# Redesigning a minibinder against lumazine synthase

The starting design is a 72-residue minibinder that lays its third and fourth helices against bacterial 6,7-dimethyl-8-ribityllumazine synthase.

Target sequence: MQPTAIDSKSKNHHGERVAFIQACWHKDIVDQSRKGFVAEMIAQGYQESEIDFFEVGGAFELPLHAKLLAKTGRYAGIVAAALVVDGGIYRHEFVAQSVVSGLMQVQLETEVPVFSVSLTPHHFHAGEELHHKFFFEHFVHKGQEAAKTCADTLHKMRVLRRSEHRAVAV

Starting binder: MSLEEYAEQFSNPRGRELAREVIERYRNSDDITEEELMEMFLDIVRAIGDDEDFEILLDLAAALLNELRRRR

Computed backbone of the complex, before any changes:
């Protein structure tokens, strides 16, 4: 039986830091995911001061930045946020596939969980007010869901790593 | 694909309900505006949480706005 009066979420995340990396393309929309992420992490018992924020030029830079941050040993989890649409030197489908694959590789190589906040829509027209309003609103949800996933995953990994230590000791 | 068929693709029940409501509002009104539809679409965005339903909403909104513009 766990001790009463102490929330296990609050106790279990002490000293853990999270990195939030965002691409600057469509920054006003992507900033909504940062807003949603921070609000939800606070609701989960984290402090805003436990989250470090980074900007990169585009989504293609996310995997290397995530890898370097993971290798510092400073972060228990890394969030990578972007809206991936046409407008760079590559078609957005290729960028999205490369970013997702790269982020997956980073977490497997470093054993630091990486959470993606990205969307590669079938239809996005930067000049259309409708699309901007929809994405602006939707990205808050994406940030909130990333925070819920992040907090849950960090808890589960703490539990898993404690079990692995016990198994190895036997 | 009909407007109703888009609405039935939503996995989120509240999103599906709201999608049906926007289609009904459109079909029952000769004077509905794009601005009024926008507000109803935003209610759907707030009700759904996943990317799959969001993409369905983008398709529904495009189809509905195309129909509205051709009605005039």
């Amino acid at each position: 039986m766990q001790p009463t009066a102490i929330d296990s979420k609050s106790k279990n995340h002490h000293g853990e830091r999270v990195a939030f990396i965002q691409a600057c393309w469509h920054k006003d929309i992507v900033d909504q995911s940062r807003k949603g992420f921070v609000a939800e992490m606070i609701a989960q018992g984290y402090q805003e001061s436990e989250i470090d924020f980074f900007e990169v030029g585009g989504a293609f830079e996310l995997p290397l930045h995530a890898k370097l941050l993971a290798k510092t040993g400073r972060y228990a989890g890394i969030v990578a946020a972007a809206l991936v649409v046409d407008g760079g030197i590559y078609r957005h489908e290729f960028v999205a596939q490369s970013v997702v694959s790269g982020l997956m590789q980073v977490q497997l190589e470093t054993e630091v969980p990486v959470f993606s906040v990205s969307l590669t829509p079938h239809h996005f027209h930067a000049g259309e007010e409708l699309h901007h309003k929809f994405f602006f609103e939707h990205f808050v949800h994406k940030g909130q869901e990333a925070a819920k996933t992040c907090a849950d995953t960090l808890h589960k990994m703490r539990v898993l790593r404690r079990s692995e230590h016990r198994a190895v000791a036997v | 694909m009909s407007l109703e068929e888009y609405a039935e693709q939503f996995s989120n029940p509240r999103g599906r309900e709201l999608a049906r409501e926007v289609i009904e509002r459109y079909r029952n009104s000769d004077d509905i505006t794009e601005e009024e539809l926008m507000e109803m679409f935003l209610d759907i965005v707030r009700a759904i949480g996943d990317d799959e339903d969001f993409e369905i909403l983008l398709d529904l909104a495009a189809a509905l706005l195309n129909e509205l513009r051709r009605r005039r």

Residues numbered above 100 belong to the target, and the rest to the binder. The binder's M38, F41, L42, V45 and R46 in helix 3 lie along a target helix, where R46 forms a salt bridge with E137. In helix 4, F54, L57, L58 and A61 gather around the target's F134, while D51 hydrogen-bonds to H138 and pairs with K142.

All structures and binding changes here are computed by a model, with nothing measured. Each step tests swaps against the parent, the best design so far, and they carry forward only if they improve on it.

## Step 1: L42W and E55M

With L42W and E55M, predicted affinity decreases. In helix 3, W42 adds contact with the target's E137, and in helix 4, M55 extends from P121 to L119 and H122. However, M38 leaves K133, V45 leaves H138, and the R46 salt bridge disappears. These losses may outweigh the new packing.

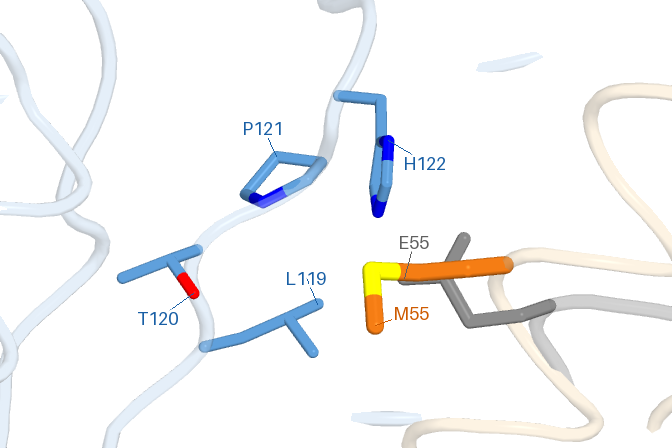
E55M near target L119, P121 and H122, with the old side chain gray, the new one orange and target residues blue. The close-ups each come from a single predicted structure, whose polar contacts are dashed; the description keeps to bonds found in a majority of the models.

## Step 2: R46A, F54H and E55D

Combining R46A, F54H and E55D decreases predicted affinity sharply. The model cannot place this variant reliably, so its contacts are unknown. Alanine cannot replace R46's salt bridge, and histidine is a polar substitute for a ring that nestled among the target's L119, F134, F135 and H138.

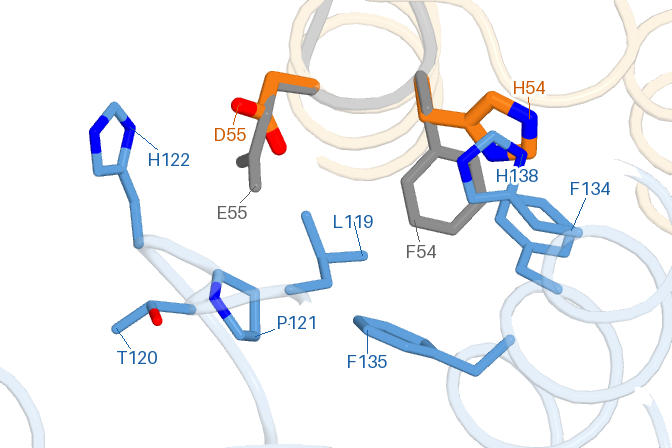
F54H and E55D, laid onto the parent's pose, near target L119, P121, F134, F135 and H138.

## Step 3: M38R, L42E and V45I

M38R, L42E and V45I bring a large decrease in predicted affinity. R38 keeps only the target's L130, E42 makes no lasting contact, and I45 loses H138. Two hydrophobic side chains that covered F134 have become charged, which probably leaves that ring poorly buried.

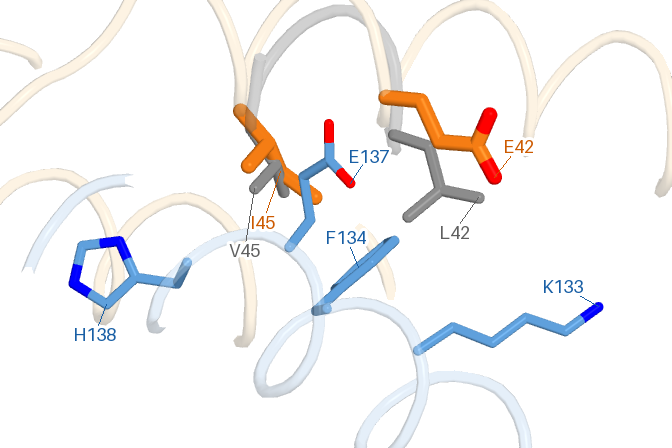
V45I and L42E beside target K133, F134, E137 and H138.

## Step 4: R46Q and E55S

After R46Q and E55S, predicted affinity decreases steeply. Neutral Q46 gives up the salt bridge and only grazes the target's E137 and H141. Short S55 loses P121 and just brushes H122. Either retreat could contribute.

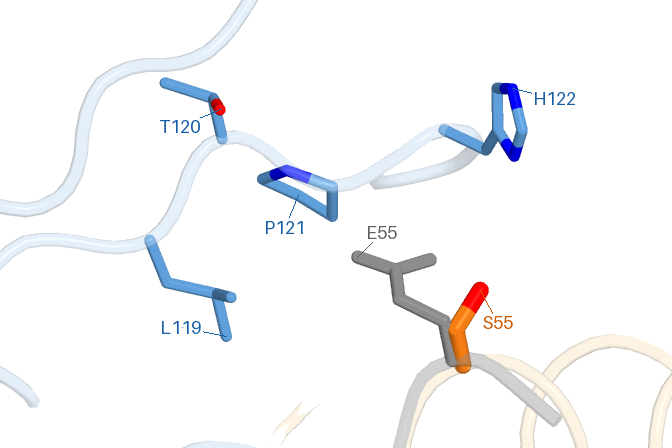
E55S beside target L119, T120, P121 and H122.

## Step 5: D51N and A61G

The pair D51N and A61G decreases predicted affinity. Asparagine resembles aspartate in size but lacks its charge, and N51 keeps neither the K142 salt bridge nor the H138 hydrogen bond. G61 loses the target's F134, and glycine may also loosen helix 4.

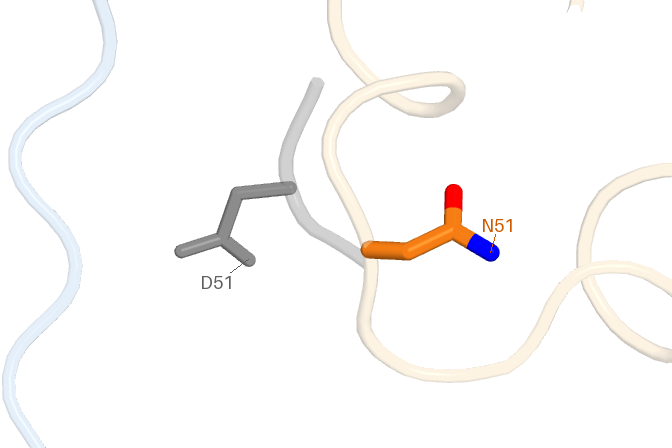
D51N with the old binder laid onto the new pose, where no target residue is near enough to draw.

## Step 6: R46G and L58I

R46G with L58I gives a decrease in predicted affinity. G46 abandons the target's E137, while I58 still meets F134 and F135. The lost contacts point toward position 46, though isoleucine's branching could also alter the fit.

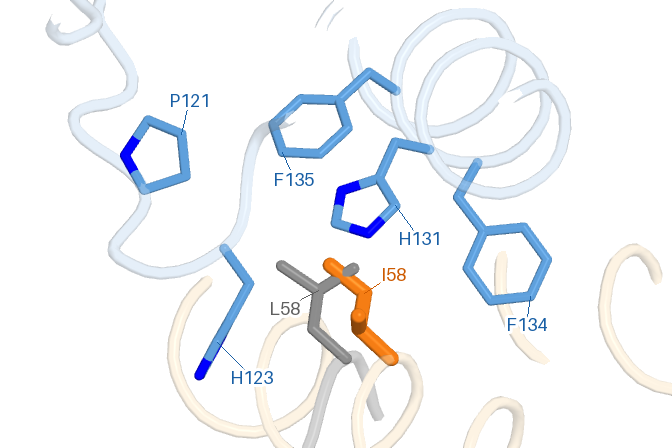
L58I near target H131, F134 and F135.

## Step 7: R46K, F54M and D59N

For R46K, F54M and D59N, predicted affinity decreases. K46 touches the target's E137 without a salt bridge, M54 loses L119, and N59 drops a faint contact with H123. Flexible methionine may fill the space less well than a flat ring.

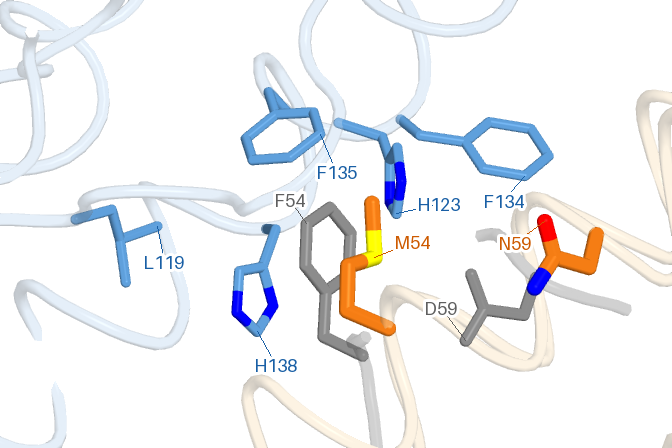
F54M and D59N near target L119, H123, F134, F135 and H138.

## Step 8: D51S, L58D and L65M

D51S, L58D and L65M together decrease predicted affinity greatly. No dependable pose emerges. Plausibly, removing D51's charge and placing a carboxylate where L58 met the target's F134 and F135 are both costly.

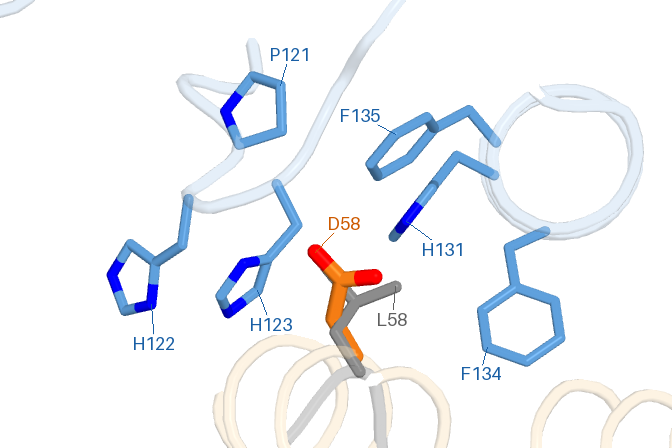
L58D near target H131, F134 and F135.

## Step 9: M38E, L42W and A61S

With M38E, L42W and A61S, predicted affinity increases, and this variant becomes the parent. E38 forms a salt bridge with the target's K133, W42 spans K133, F134 and E137, and S61 hydrogen-bonds to H131. L58 also engages H131, and R69 pairs with E128.

The R46 salt bridge vanishes, as in step 1, so it is evidently dispensable here. The new polar contacts may compensate, but no single swap can take the credit.

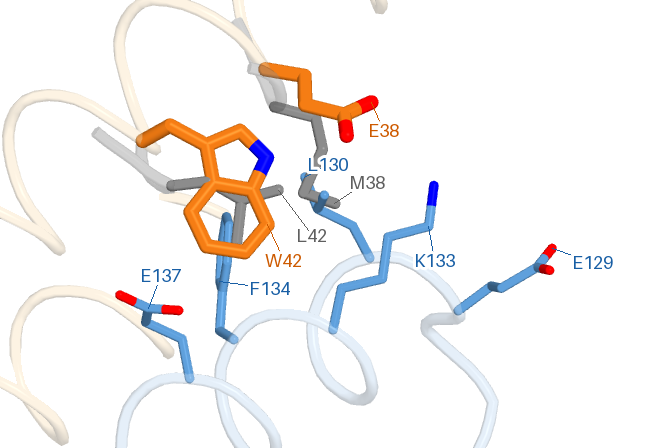
L42W and M38E beside target L130, K133, F134 and E137.

## Step 10: V45A, F54E and E55T

Predicted affinity decreases heavily with V45A, F54E and E55T. The binder adopts a different pose, with A45 off the target and T55 against H122. E54 pairs with K142, apparently a poor exchange for the aromatic packing of F54.

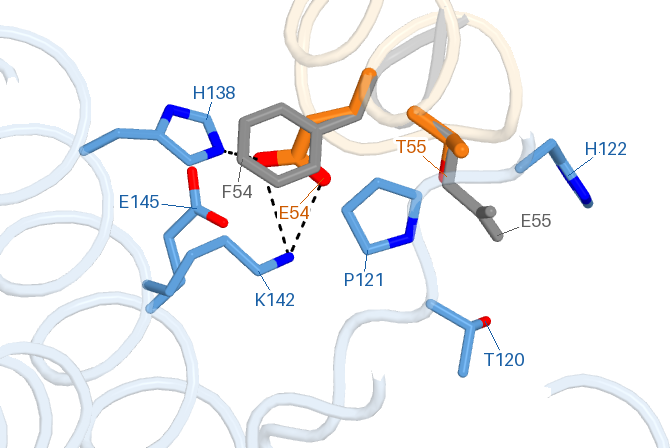
F54E and E55T near target P121, H122, H138 and K142, with the old binder laid onto the new pose.

## Step 11: E55M and R72Q

E55M and R72Q increase predicted affinity, and both carry forward. M55 trades a hydrogen bond to the target's H122 backbone for broader packing across L119, P121 and H122. Terminal position 72 has no stable contact either way, so methionine is the likelier contributor. It also appeared in step 1, which suggests that its value depends on the surrounding swaps.

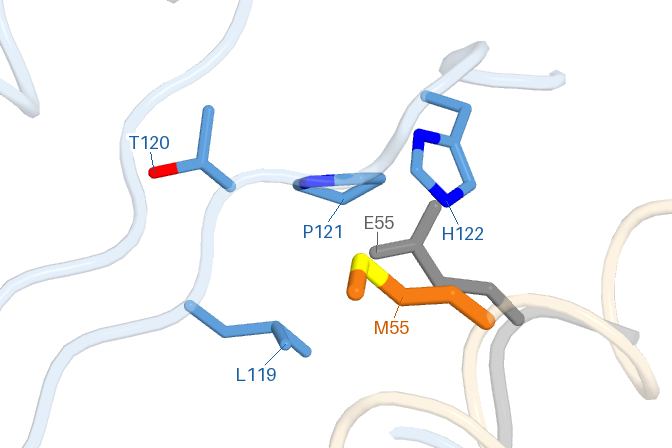
E55M beside target L119, T120, P121 and H122.

## Step 12: V45L, D50S and A62Q

V45L, D50S and A62Q yield an increase in predicted affinity, making this the new parent. The longer L45 reaches the target's E137 as well as F134. In helix 4, Q62 rests on H131 where alanine touched H125, and D59 loses its hydrogen bond to H125. Loop residue 50 remains marginal. Fuller coverage of the target helix may explain the gain.

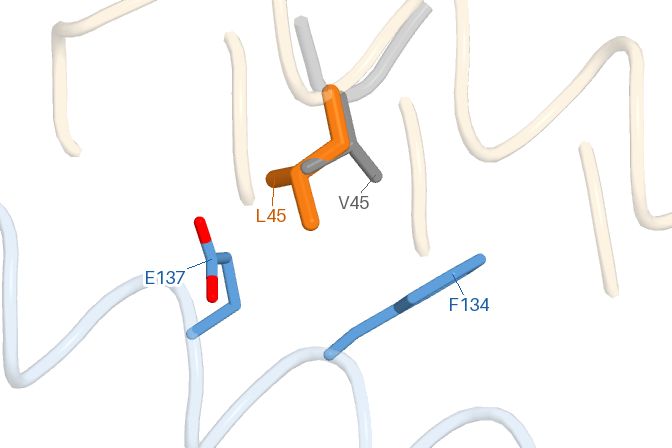
V45L beside target F134 and E137.

## Step 13: D51S and L58V

D51S plus L58V causes a large decrease in predicted affinity. S51 hydrogen-bonds to the target's K142 but loses the salt bridge, along with L119 and H138. V58 holds H131 yet seems too short to reach F134 and F135.

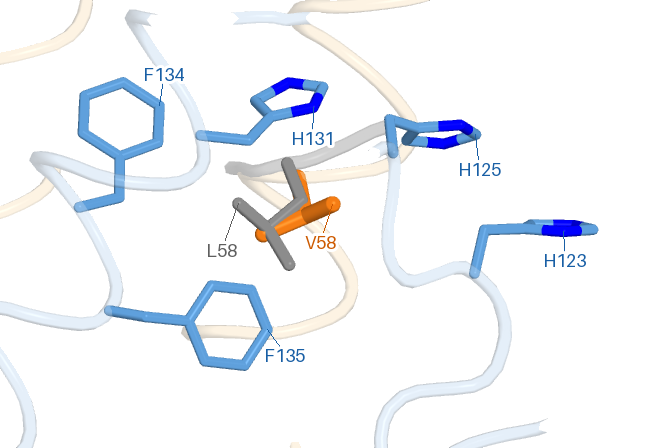
L58V near target H131, F134 and F135.

## Step 14: L58D and L65M

With L58D and L65M, predicted affinity decreases markedly. D58 hydrogen-bonds to the target's H131 but leaves both phenylalanines, while S61 and Q62 lose their hold on H131. Position 65 is peripheral before and after, so the charge at 58 is the likelier cause.

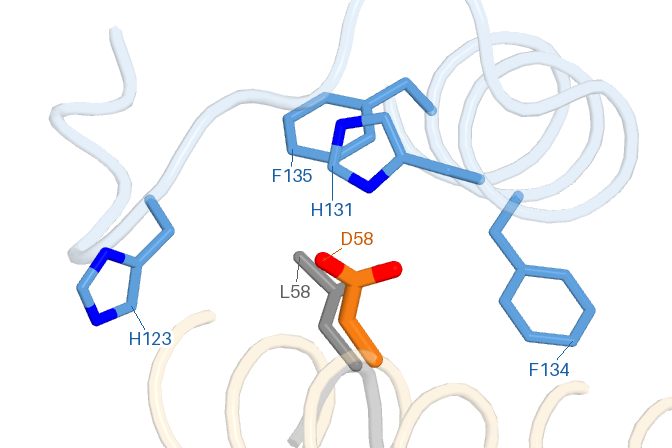
L58D near target H123, H131, F134 and F135.

## Step 15: W42L, F54T and Q62Y

W42L, F54T and Q62Y decrease predicted affinity by a wide margin. L42 gives up the target's K133 and E137, and little T54 retains only H138. Y62 adds H125 and the R46 salt bridge returns, but these apparently cannot offset losing two large rings.

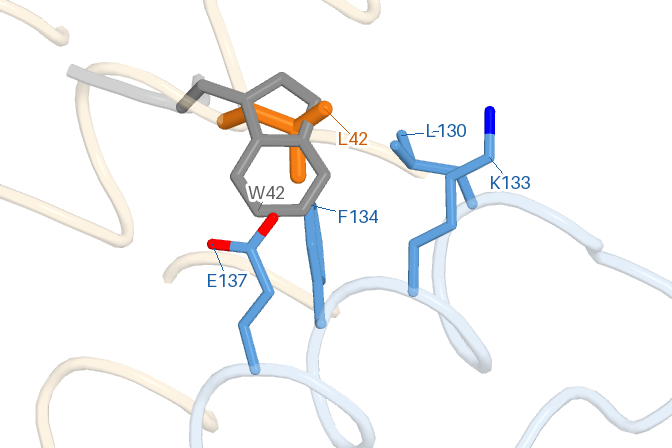
W42L beside target L130, K133, F134 and E137.

## Step 16: L58P, Q62A and L68R

A steep decrease in predicted affinity follows L58P, Q62A and L68R. P58 loses the target's F134 and F135, and proline probably distorts helix 4. A62 leaves H131, position 68 stays clear of the target, and the polar links from S61 and R69 break.

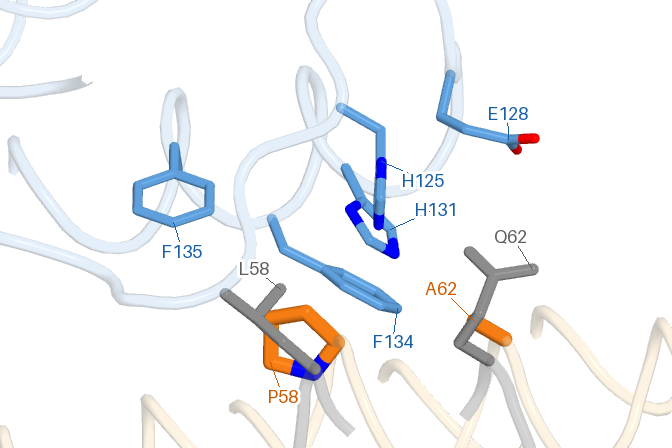
L58P and Q62A near target E128, H131, F134 and F135.

## Step 17: F54L, L58F and Q62E

For F54L, L58F and Q62E, predicted affinity decreases strongly. L54 loses the target's L119 and F134, and E62 only skims H131. F58 keeps leucine's partners, but a ring here apparently does not make up for those losses.

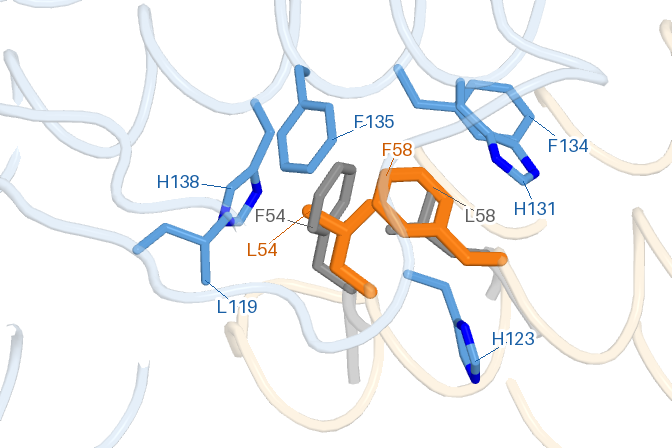
L58F and F54L near target L119, H131, F134, F135 and H138.

## Step 18: L58A, Q62A and A63F

L58A, Q62A and A63F decrease predicted affinity substantially. A58 scarcely reaches the target's H131 and F135, neither A62 nor F63 holds a contact, and S61 loses its hydrogen bond. The two alanines probably leave this face underfilled.

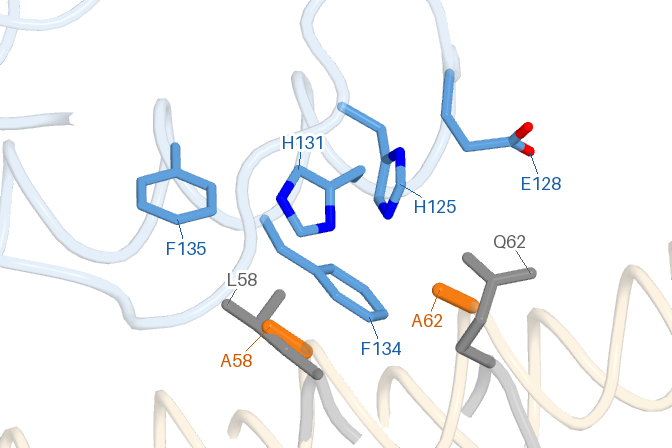
L58A and Q62A near target H125, H131, F134 and F135.

## The final design

The best design comes from step 12 and carries M38E, L42W, V45L, D50S, E55M, A61S, A62Q and R72Q. Its predicted affinity is far higher than the starting design's, and its interface is modelled with confidence.

Final binder: MSLEEYAEQFSNPRGRELAREVIERYRNSDDITEEELEEMFWDILRAIGSDEDFMILLDLSQALLNELRRRQ

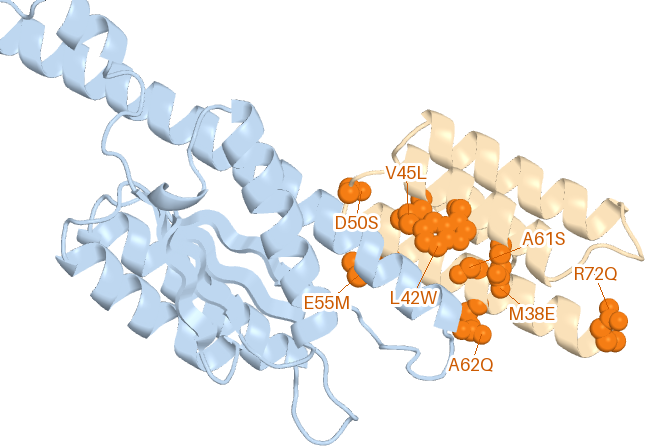
The final complex, with the target pale blue, the binder pale orange and side chains that differ from the start as orange spheres.

## What this target wants

The predictions favor a hydrophobic cover over the target's F134, built from the binder's F41, W42, L45, F54, L57 and L58. They favor phenylalanine at 54 and leucine at 58, both of which also meet F135. Every variant replacing either has lower predicted affinity, although each includes other swaps.

Around this core, the favored arrangement has aspartate at 51 for the target's H138 and K142, methionine at 55 against P121, serine at 61 and glutamine at 62 for H131, and arginine at 69 for E128. E38 rests on L130 in the final model, without the K133 salt bridge seen in step 9.

The predictions disfavor charged or undersized side chains at 42, 54 and 58, loss of the charge at 51, and glycine or proline within these helices. A new polar contact does not appear to repay lost packing on the target's phenylalanines.